The binder studied here, a nanobody, covers a patch of the small ribosomal subunit protein bS6 from Bacillota made up of several strands, a neighbouring helix and a few loop residues. All structures and binding effects described are computed predictions, and none comes from experiment.

Target sequence: MAKVNAKYEAMVVFSLAKGEDAVKELIEKFKAQIEENATLESVDESWGKRKLAYPINDELDGYYVIYTFESTPAYPAEFTRKVNITDGVLRSLVTVK

Starting nanobody: QVQLVESGGGLVQAGGSLRLACIASGRTSSIYAMAWFRQAPGKEREFVAAISESGDSTYYGESVKGRFTISRDNAKNTVYLQMNRLKPEDTAVYFCAAGRVVTFNDLPAEFLDFWGQGTQVTVSS

The two are predicted to dock like this:
């Protein structure tokens, strides 16, 4: 399959257990990683703190961030791999736009 | 413009097995992840299993882990759910779902764009 850039939307839910400063650091960490591997289009924090559909590690809330970027089809898997090994992330998913 | 059609449901005794299939048609190039959900009367819809586009990654709800297996055959645009050691509490309408989600570690139903009509599974004691 030829390399064809597409637009992706990554929703990441951050744990608030270590406070808002820890969330800010993680937001910037993933922003920088996306900028290194893709063309970042936006970082949307307007969803903010929201209740989870069910608790994760006794946490009832998470902080939602939506990253929009353009990349090759290979990058979403790498993004998710890095997210999955990072402390402080409760959930993630990436959709193609 | 994508249609999902489930089959394979029915009545089975506890301890038995069923194999569900979900065939996708239409603009199937819009489909990446596929999943099974279920809903029993009076209960909220429950995640059962999900599978990535390639089939390399599978995910299961805690209540079915070890008993159910999700798989897919992309040449046939079909996803399967092998259900073993069925219990009366598995009784539900089972829905196939699909969407534009490419990778995930959790798959909320609202991110799946296409849904089948559902197939009834009834497990008698």
């Amino acid at each position: 399959m030829a390399k064809v850039n597409a637009k992706y939307e990554a929703m990441v839910v951050f744990s608030l257990a270590k406070g808002e400063d820890a969330v800010k650091e993680l937001i910037e960490k993933f922003k920088a990683q996306i900028e290194e591997n893709a063309t970042l289009e936006s970082v949307d924090e307007s969803w903010g703190k929201r209740k989870l559909a069910y608790p994760i590690n006794d946490e009832l809330d998470g902080y939602y961030v939506i990253y929009t970027f353009e990349s090759t089809p290979a990058y979403p898997a790498e993004f998710t791999r890095k997210v999955n090994i990072t402390d402080g992330v409760l959930r993630s998913l990436v959709t193609v736009k | 413009q994508v249609q999902l059609v489930e089959s394979g449901g029915g009545l089975v005794q506890a301890g038995g097995s069923l194999r569900l299939a979900c065939i996708a048609s239409g603009r199937t190039s819009s489909i990446y992840a596929m999943a099974w959900f279920r809903q029993a009367p009076g209960k909220e819809r429950e995640f059962v299993a999900a599978i990535s586009e390639s089939g390399d990654s599978t995910y299961y709800g805690e209540s079915v882990k070890g008993r159910f297996t999700i798989s897919r055959d992309n040449a046939k645009n079909t996803v399967y759910l092998q259900m073993n050691r069925l219990k009366p509490e598995d009784t539900a309408v089972y829905f196939c779902a699909a969407g534009r989600v490419v990778t995930f570690n959790d798959l909320p139903a609202e991110f799946l764009d296409f849904w089948g009509q559902g197939t009834q599974v009834t497990v008698s004691s």

Numbering is sequential along each chain, with no antibody scheme applied. The binder's CDR3 loop runs beside the target's Ser92 to Val96, pairing with that strand through backbone hydrogen bonds. Each step makes one or more swaps in the parent, the best design so far, and is compared with it.

What happens when the binder's CDR3 takes two swaps, valine 101 to tyrosine and valine 102 to histidine?

Result: The modelled interaction gets much weaker, and no reliable pose emerges. In the parent, Val101 rests on the target's Leu93 and Thr95, while Val102 nestles among its Tyr8, Pro76, Val94 and Val96. Rings may crowd these sites, though neither swap can be singled out.

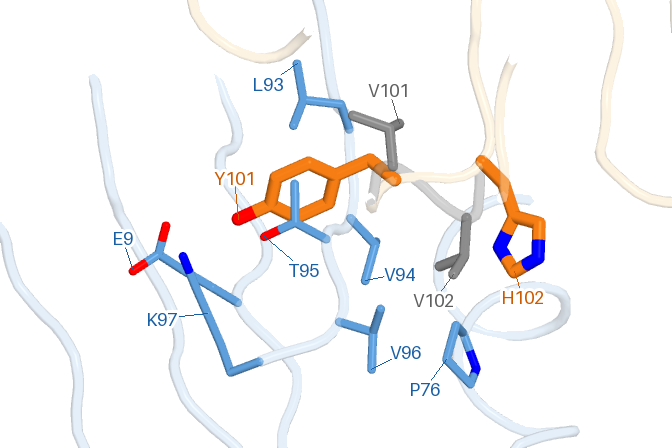
Binder Tyr101 and His102, overlaid on the parent's pose near target Leu93 to Val96, with old side chains gray, new ones orange and target residues blue. The close-ups each come from a single predicted structure, whose polar contacts are dashed; the text counts only contacts that most of the models share.

How does the binder fare with serine 52 to asparagine in CDR2, plus threonine 103 to histidine and asparagine 105 to threonine in CDR3?

Result: Predicted binding is about the same, and the parent stays. His103 gives up a hydrogen bond to the target's Thr80 but adds contact with its Pro76 and Val94. Thr105 loses the target's Asn84 and Arg91 while staying bonded to its Ser92. Gains and losses may cancel. Position 52 makes no lasting contact either way.

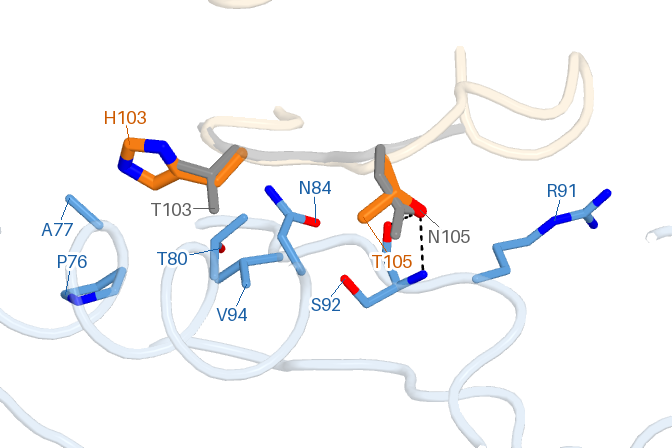
Binder His103 and Thr105 with target Pro76, Thr80, Asn84 and Ser92.

And threonine 103 to tyrosine with asparagine 105 to aspartate?

Result: The pair is expected to hurt binding. Again the hydrogen bonds to the target's Thr80 and Asn84 go, while the backbone pairing holds. The contacts match those of the previous step, so they do not explain the different outcome.

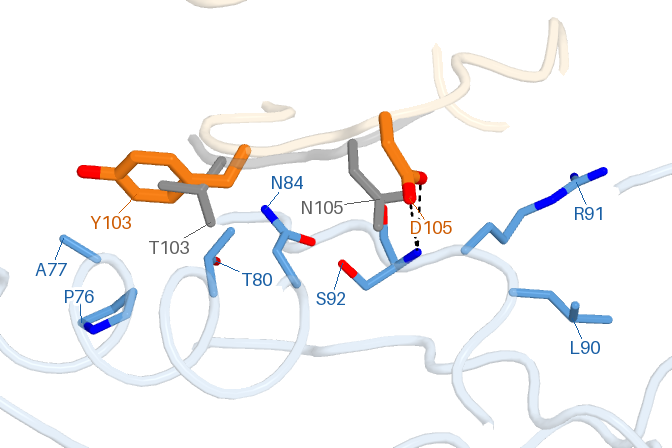
Binder Tyr103 and Asp105 with target Thr80, Asn84 and Arg91.

Does lengthening an acidic side chain in CDR3, aspartate 106 to glutamate, matter?

Result: Modelled binding hardly changes, and the swap is not kept. Both acids form a salt bridge with the target's Arg91 and a hydrogen bond with its Tyr54, which suggests room for either length.

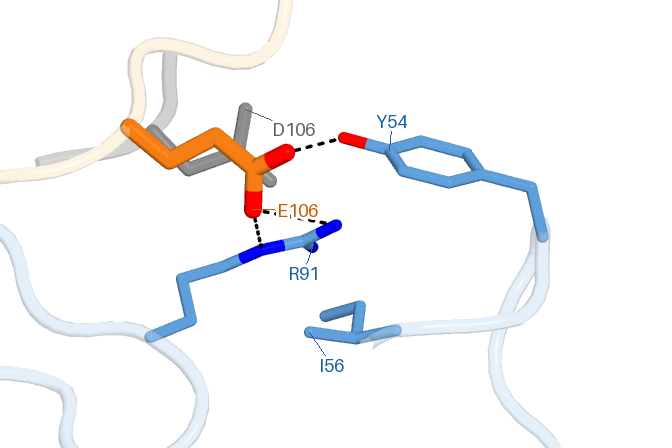
Binder Glu106 in place of aspartate, with target Tyr54 and Arg91.

What follows from arginine 100 to glutamine, phenylalanine 104 to serine and phenylalanine 111 to methionine, all in CDR3?

Result: Together they are predicted to impair binding severely, leaving the pose uncertain. The parent's Arg100 bonds to the backbone of the target's Val96 and Lys97. Both phenylalanines touch the target's Leu93, and Phe111 also meets its Met11. Stripping rings from this greasy surface is a plausible cause, though the swaps are not separated.

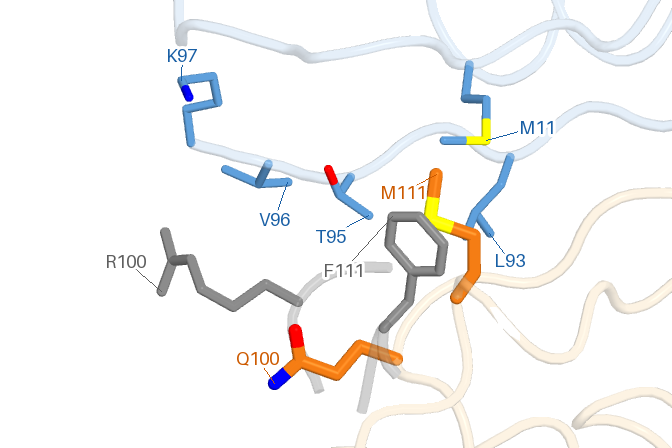
Binder Gln100 and Met111 with target Met11, Leu93, Val96 and Lys97.

What does phenylalanine 111 to leucine do alone?

Result: It is predicted to weaken binding, and the binder cannot be placed with confidence. Leucine is still hydrophobic, but it probably covers the target's Met11 and Leu93 less well than a broad ring.

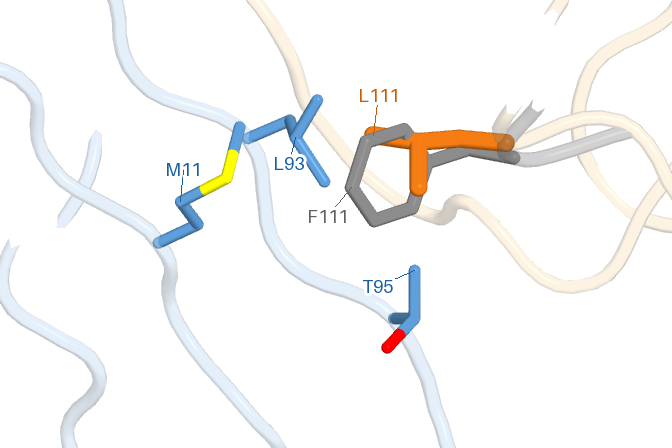
Binder Leu111 in place of phenylalanine, with target Met11 and Leu93.

What comes of removing a methyl group, with threonine 103 to serine?

Result: The modelled interaction gets stronger, and this design becomes the parent. Ser103 keeps the hydrogen bond to the target's Thr80 and adds one to the backbone of its Pro76. It now sits against the target's Pro76 and Val94 instead of Ala77 and Thr80. Losing the methyl seems to let the hydroxyl settle closer to the helix backbone.

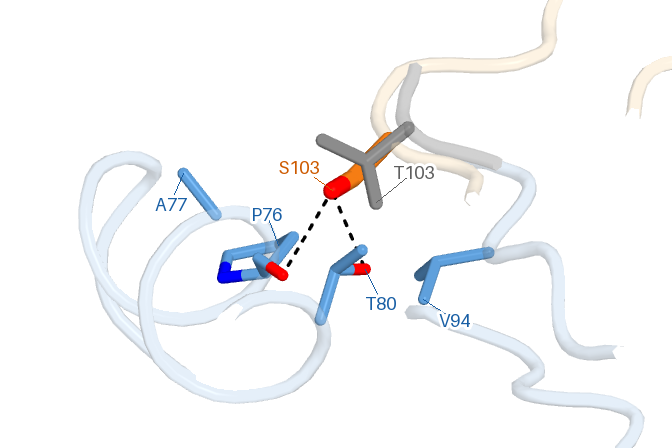
Binder Ser103 in place of threonine, with target Pro76, Ala77, Thr80 and Val94.

How about tyrosine 32 to methionine in CDR1, along with phenylalanine 111 to valine?

Result: A large loss of binding is predicted, with no dependable pose. The swaps remove the binder rings that touch the target's Val96 and its Met11 and Leu93. The earlier leucine result casts suspicion on position 111, but the blame cannot be divided here.

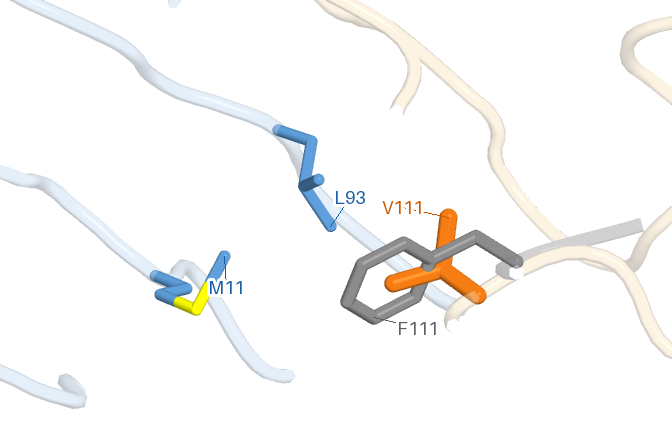
Binder Val111 in place of phenylalanine, with target Met11 and Leu93.

What is the effect of arginine 100 to tyrosine, phenylalanine 104 to leucine and phenylalanine 111 to tyrosine?

Result: The trio is expected to hurt badly, and the model finds no trustworthy placement. Gone are the arginine that lies along the target's Val96 and the ring at binder position 104 that meets its Leu93, while position 111 stays aromatic. Which swap matters most is unresolved.

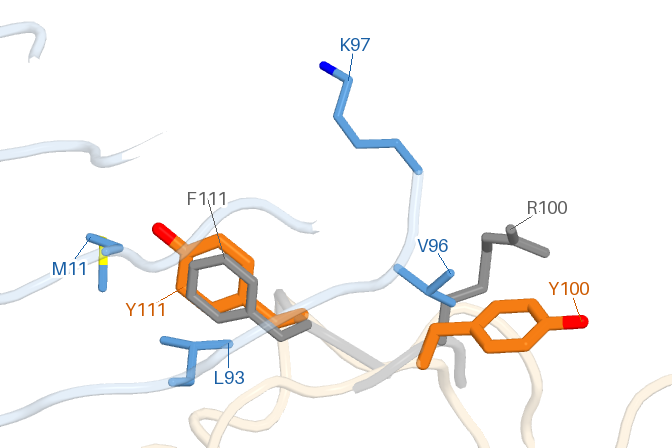
Binder Tyr100 and Tyr111, overlaid on the parent's pose, with target Met11, Leu93, Val96 and Lys97.

Where does serine 103 to tyrosine lead?

Result: Binding is predicted to weaken. The ring reaches the target's Ala77 and Thr80, but the hydrogen bonds to its Thr80 and Pro76 disappear, and the binder's Val102 loses touch with Pro76. Extra contact apparently does not replace a well-placed hydroxyl.

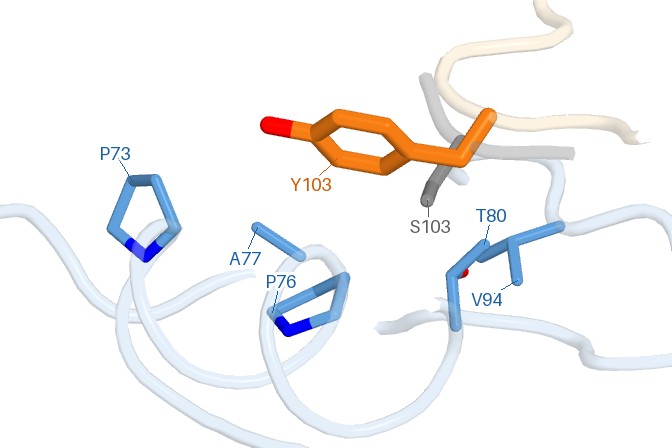
Binder Tyr103 in place of serine, with target Pro76, Ala77 and Thr80.

Next door, what about valine 102 to tryptophan?

Result: The modelled interaction gets far weaker, and no credible pose remains. Valine fits between the target's Tyr8, Pro76, Val94 and Val96 while its backbone pairs with Val94. A double ring probably cannot enter without disturbing that pairing.

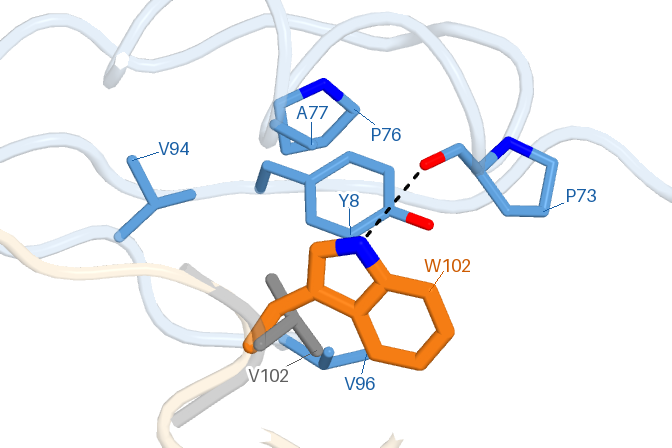
Binder Trp102 in place of valine, with target Tyr8, Pro76, Val94 and Val96.

What if a charge is removed, with aspartate 106 to asparagine?

Result: This is predicted to impair binding. The salt bridge to the target's Arg91 becomes an ordinary hydrogen bond, the bond to its Tyr54 is lost, and the binder's Ser103 loses side-chain contact with target Val94. If this position is polar, a negative charge seems to suit it better.

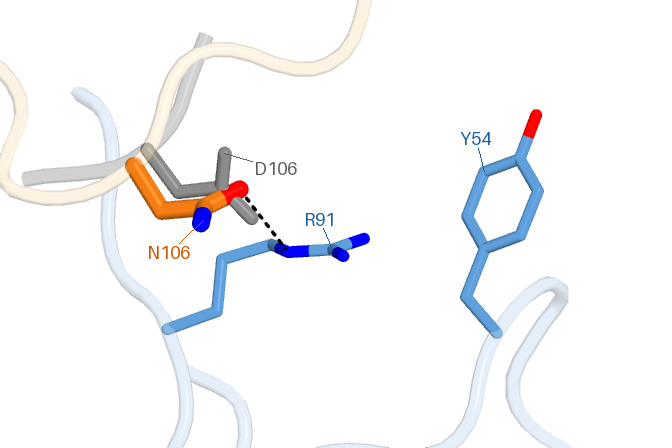
Binder Asn106 in place of aspartate, with target Tyr54 and Arg91.

How much difference does one carbon make, in valine 102 to isoleucine?

Result: Predicted binding falls sharply. Ile102 keeps all of valine's partners, but the binder's Ser103 no longer sits snugly against the target's Pro76 and Val94. The extra bulk may nudge the loop outward, though the contacts only partly explain so large a loss.

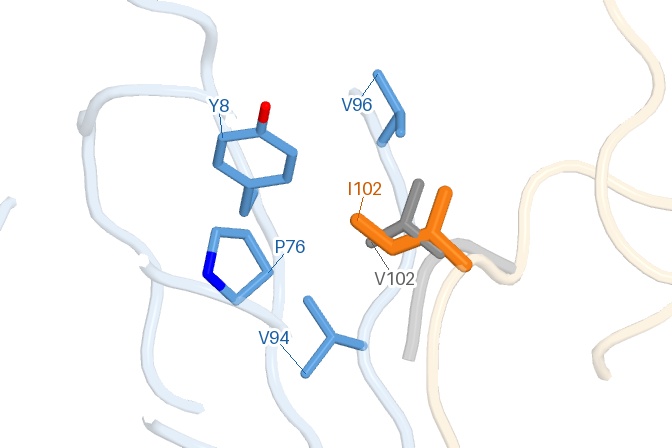
Binder Ile102 in place of valine, with target Tyr8, Pro76, Val94 and Val96.

Back in CDR1, what does tyrosine 32 to glutamate bring?

Result: It is expected to make little difference, so the parent stands. Glutamate touches the target's Val96 as tyrosine does, suggesting that this contact needs no ring.

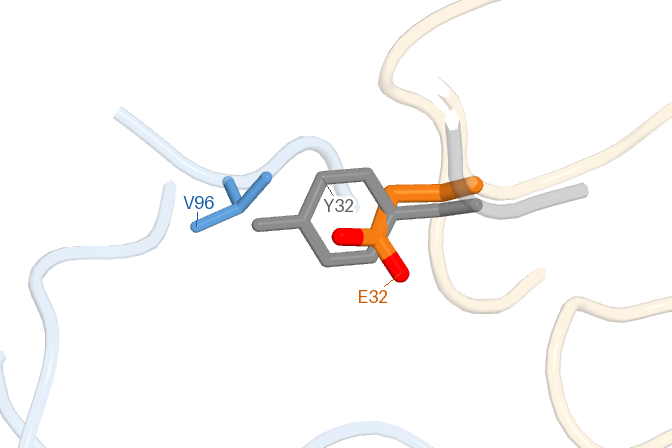
Binder Glu32 in place of tyrosine, with target Val96.

What happens with serine 52 to asparagine, aspartate 106 to phenylalanine and phenylalanine 111 to tyrosine?

Result: The combination is predicted to strengthen binding, and all three swaps carry forward. Phe106 trades the salt bridge and the bond to the target's Tyr54 for contact with its Met11, Arg91, Ser92 and Leu93. Tyr111 keeps the target's Met11 and Leu93 and adds Thr95. The binder's Val101 slips off Leu93, and Asn52 has no stable partner. Broader hydrophobic cover may explain the gain, but this step credits no single swap.

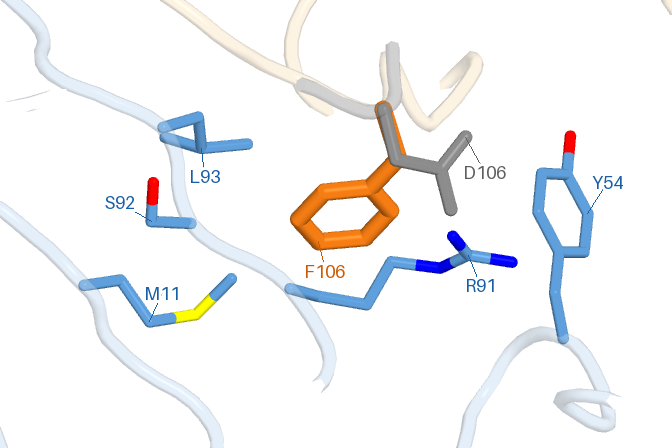
Binder Phe106 in place of aspartate, with target Met11, Tyr54, Arg91 and Leu93.

And alanine 33 to threonine in CDR1, with proline 108 to phenylalanine in CDR3?

Result: These are expected to help, and both enter the parent. Proline touches only the target's Leu93, whereas Phe108 spans its Met11, Arg91 and Leu93. The binder's Phe106 now contacts just Arg91, and Val101 regains Leu93. Position 33 has no consistent contact before or after, so the new ring is the likelier contributor, though it is not tested alone.

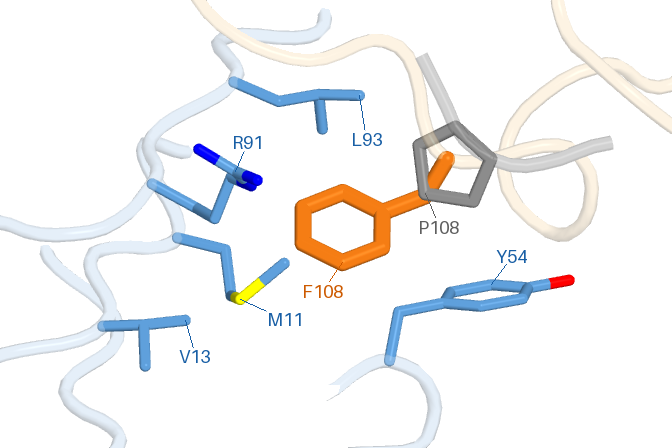
Binder Phe108 in place of proline, with target Met11, Val13, Arg91 and Leu93.

How does serine 103 to leucine turn out?

Result: The modelled interaction weakens greatly, with no convincing pose. Leucine has no hydroxyl to offer the target's Thr80 or Pro76 backbone, and its branched end may fit poorly against the helix.

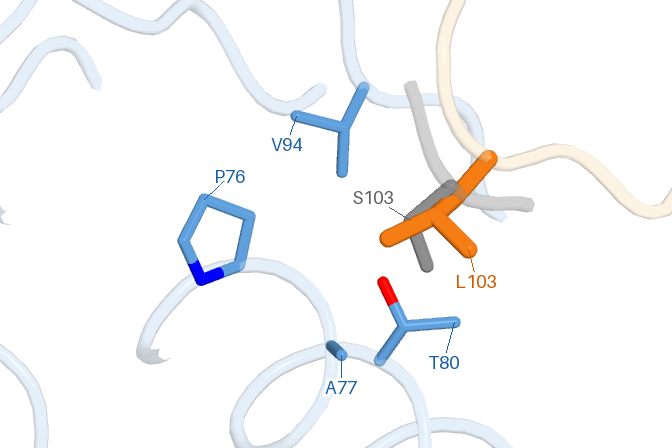
Binder Leu103 in place of serine, with target Pro76, Thr80 and Val94.

What about serine 103 to valine?

Result: This too is predicted to impair binding heavily. Val103 keeps the backbone pairing and touches the target's Ala77 and Thr80, but both hydrogen bonds to the helix vanish, and the binder's Val102 loses target Pro76. Valine is about the size of the original threonine, so the missing hydroxyl probably matters.

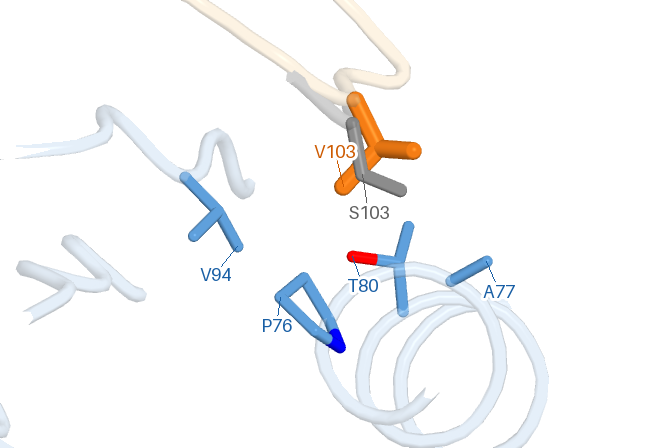
Binder Val103 in place of serine, with target Pro76, Ala77 and Thr80.

What if the original residue returns, with phenylalanine 106 to aspartate?

Result: The reversal is expected to hurt. The salt bridge to the target's Arg91 and the hydrogen bond to its Tyr54 return, and the binder's Asn105 gains contact with target Ser92. Even so, this parent does better with a ring against Arg91, perhaps because an acid must shed water to make its bonds.

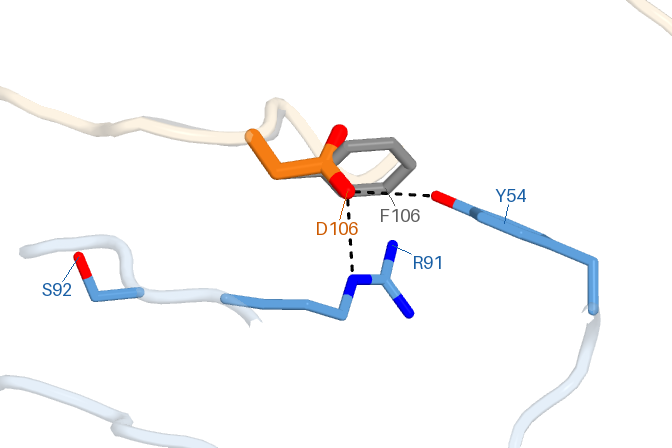
Binder Asp106 in place of phenylalanine, with target Tyr54, Arg91 and Ser92.

The best design is therefore the current parent, carrying Thr33, Asn52, Ser103, Phe106, Phe108 and Tyr111. It is predicted to bind far more strongly than the starting nanobody, and its interface is modelled with confidence.

Final nanobody: QVQLVESGGGLVQAGGSLRLACIASGRTSSIYTMAWFRQAPGKEREFVAAINESGDSTYYGESVKGRFTISRDNAKNTVYLQMNRLKPEDTAVYFCAAGRVVSFNFLFAEYLDFWGQGTQVTVSS

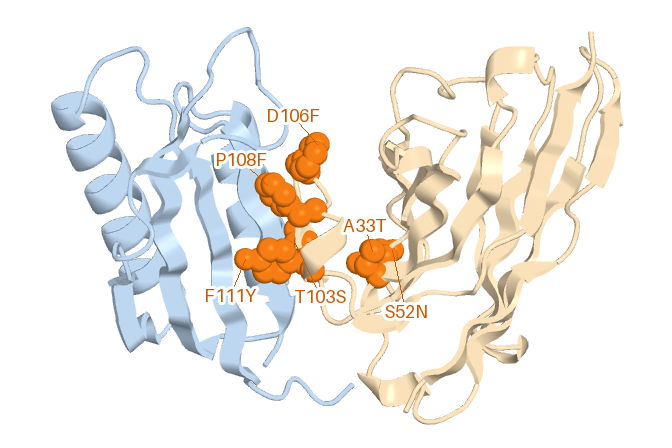
The final complex, with the target pale blue, the binder pale orange and side chains that differ from the start as orange spheres.

The predictions favor a CDR3 whose backbone pairs with the target's Ser92, Val94 and Val96 through binder positions 105, 102 and 100. Binder position 102 does best as valine, with even isoleucine apparently too large for the hollow by the target's Tyr8 and Pro76. Position 103 does best as serine, bonding to the target's Thr80 and Pro76 backbone, and tyrosine, leucine and valine are best avoided there.

Over the target's Met11, Arg91 and Leu93, the predictions favor aromatic rings at binder positions 106, 108 and 111. A ring at 106 outperforms the salt bridge in the final setting, while smaller aliphatic side chains at 111 fare poorly. The binder's Arg100, Val101 and Phe104 are changed only in combinations that lose, so keeping them is the cautious choice, whereas position 32 tolerates glutamate.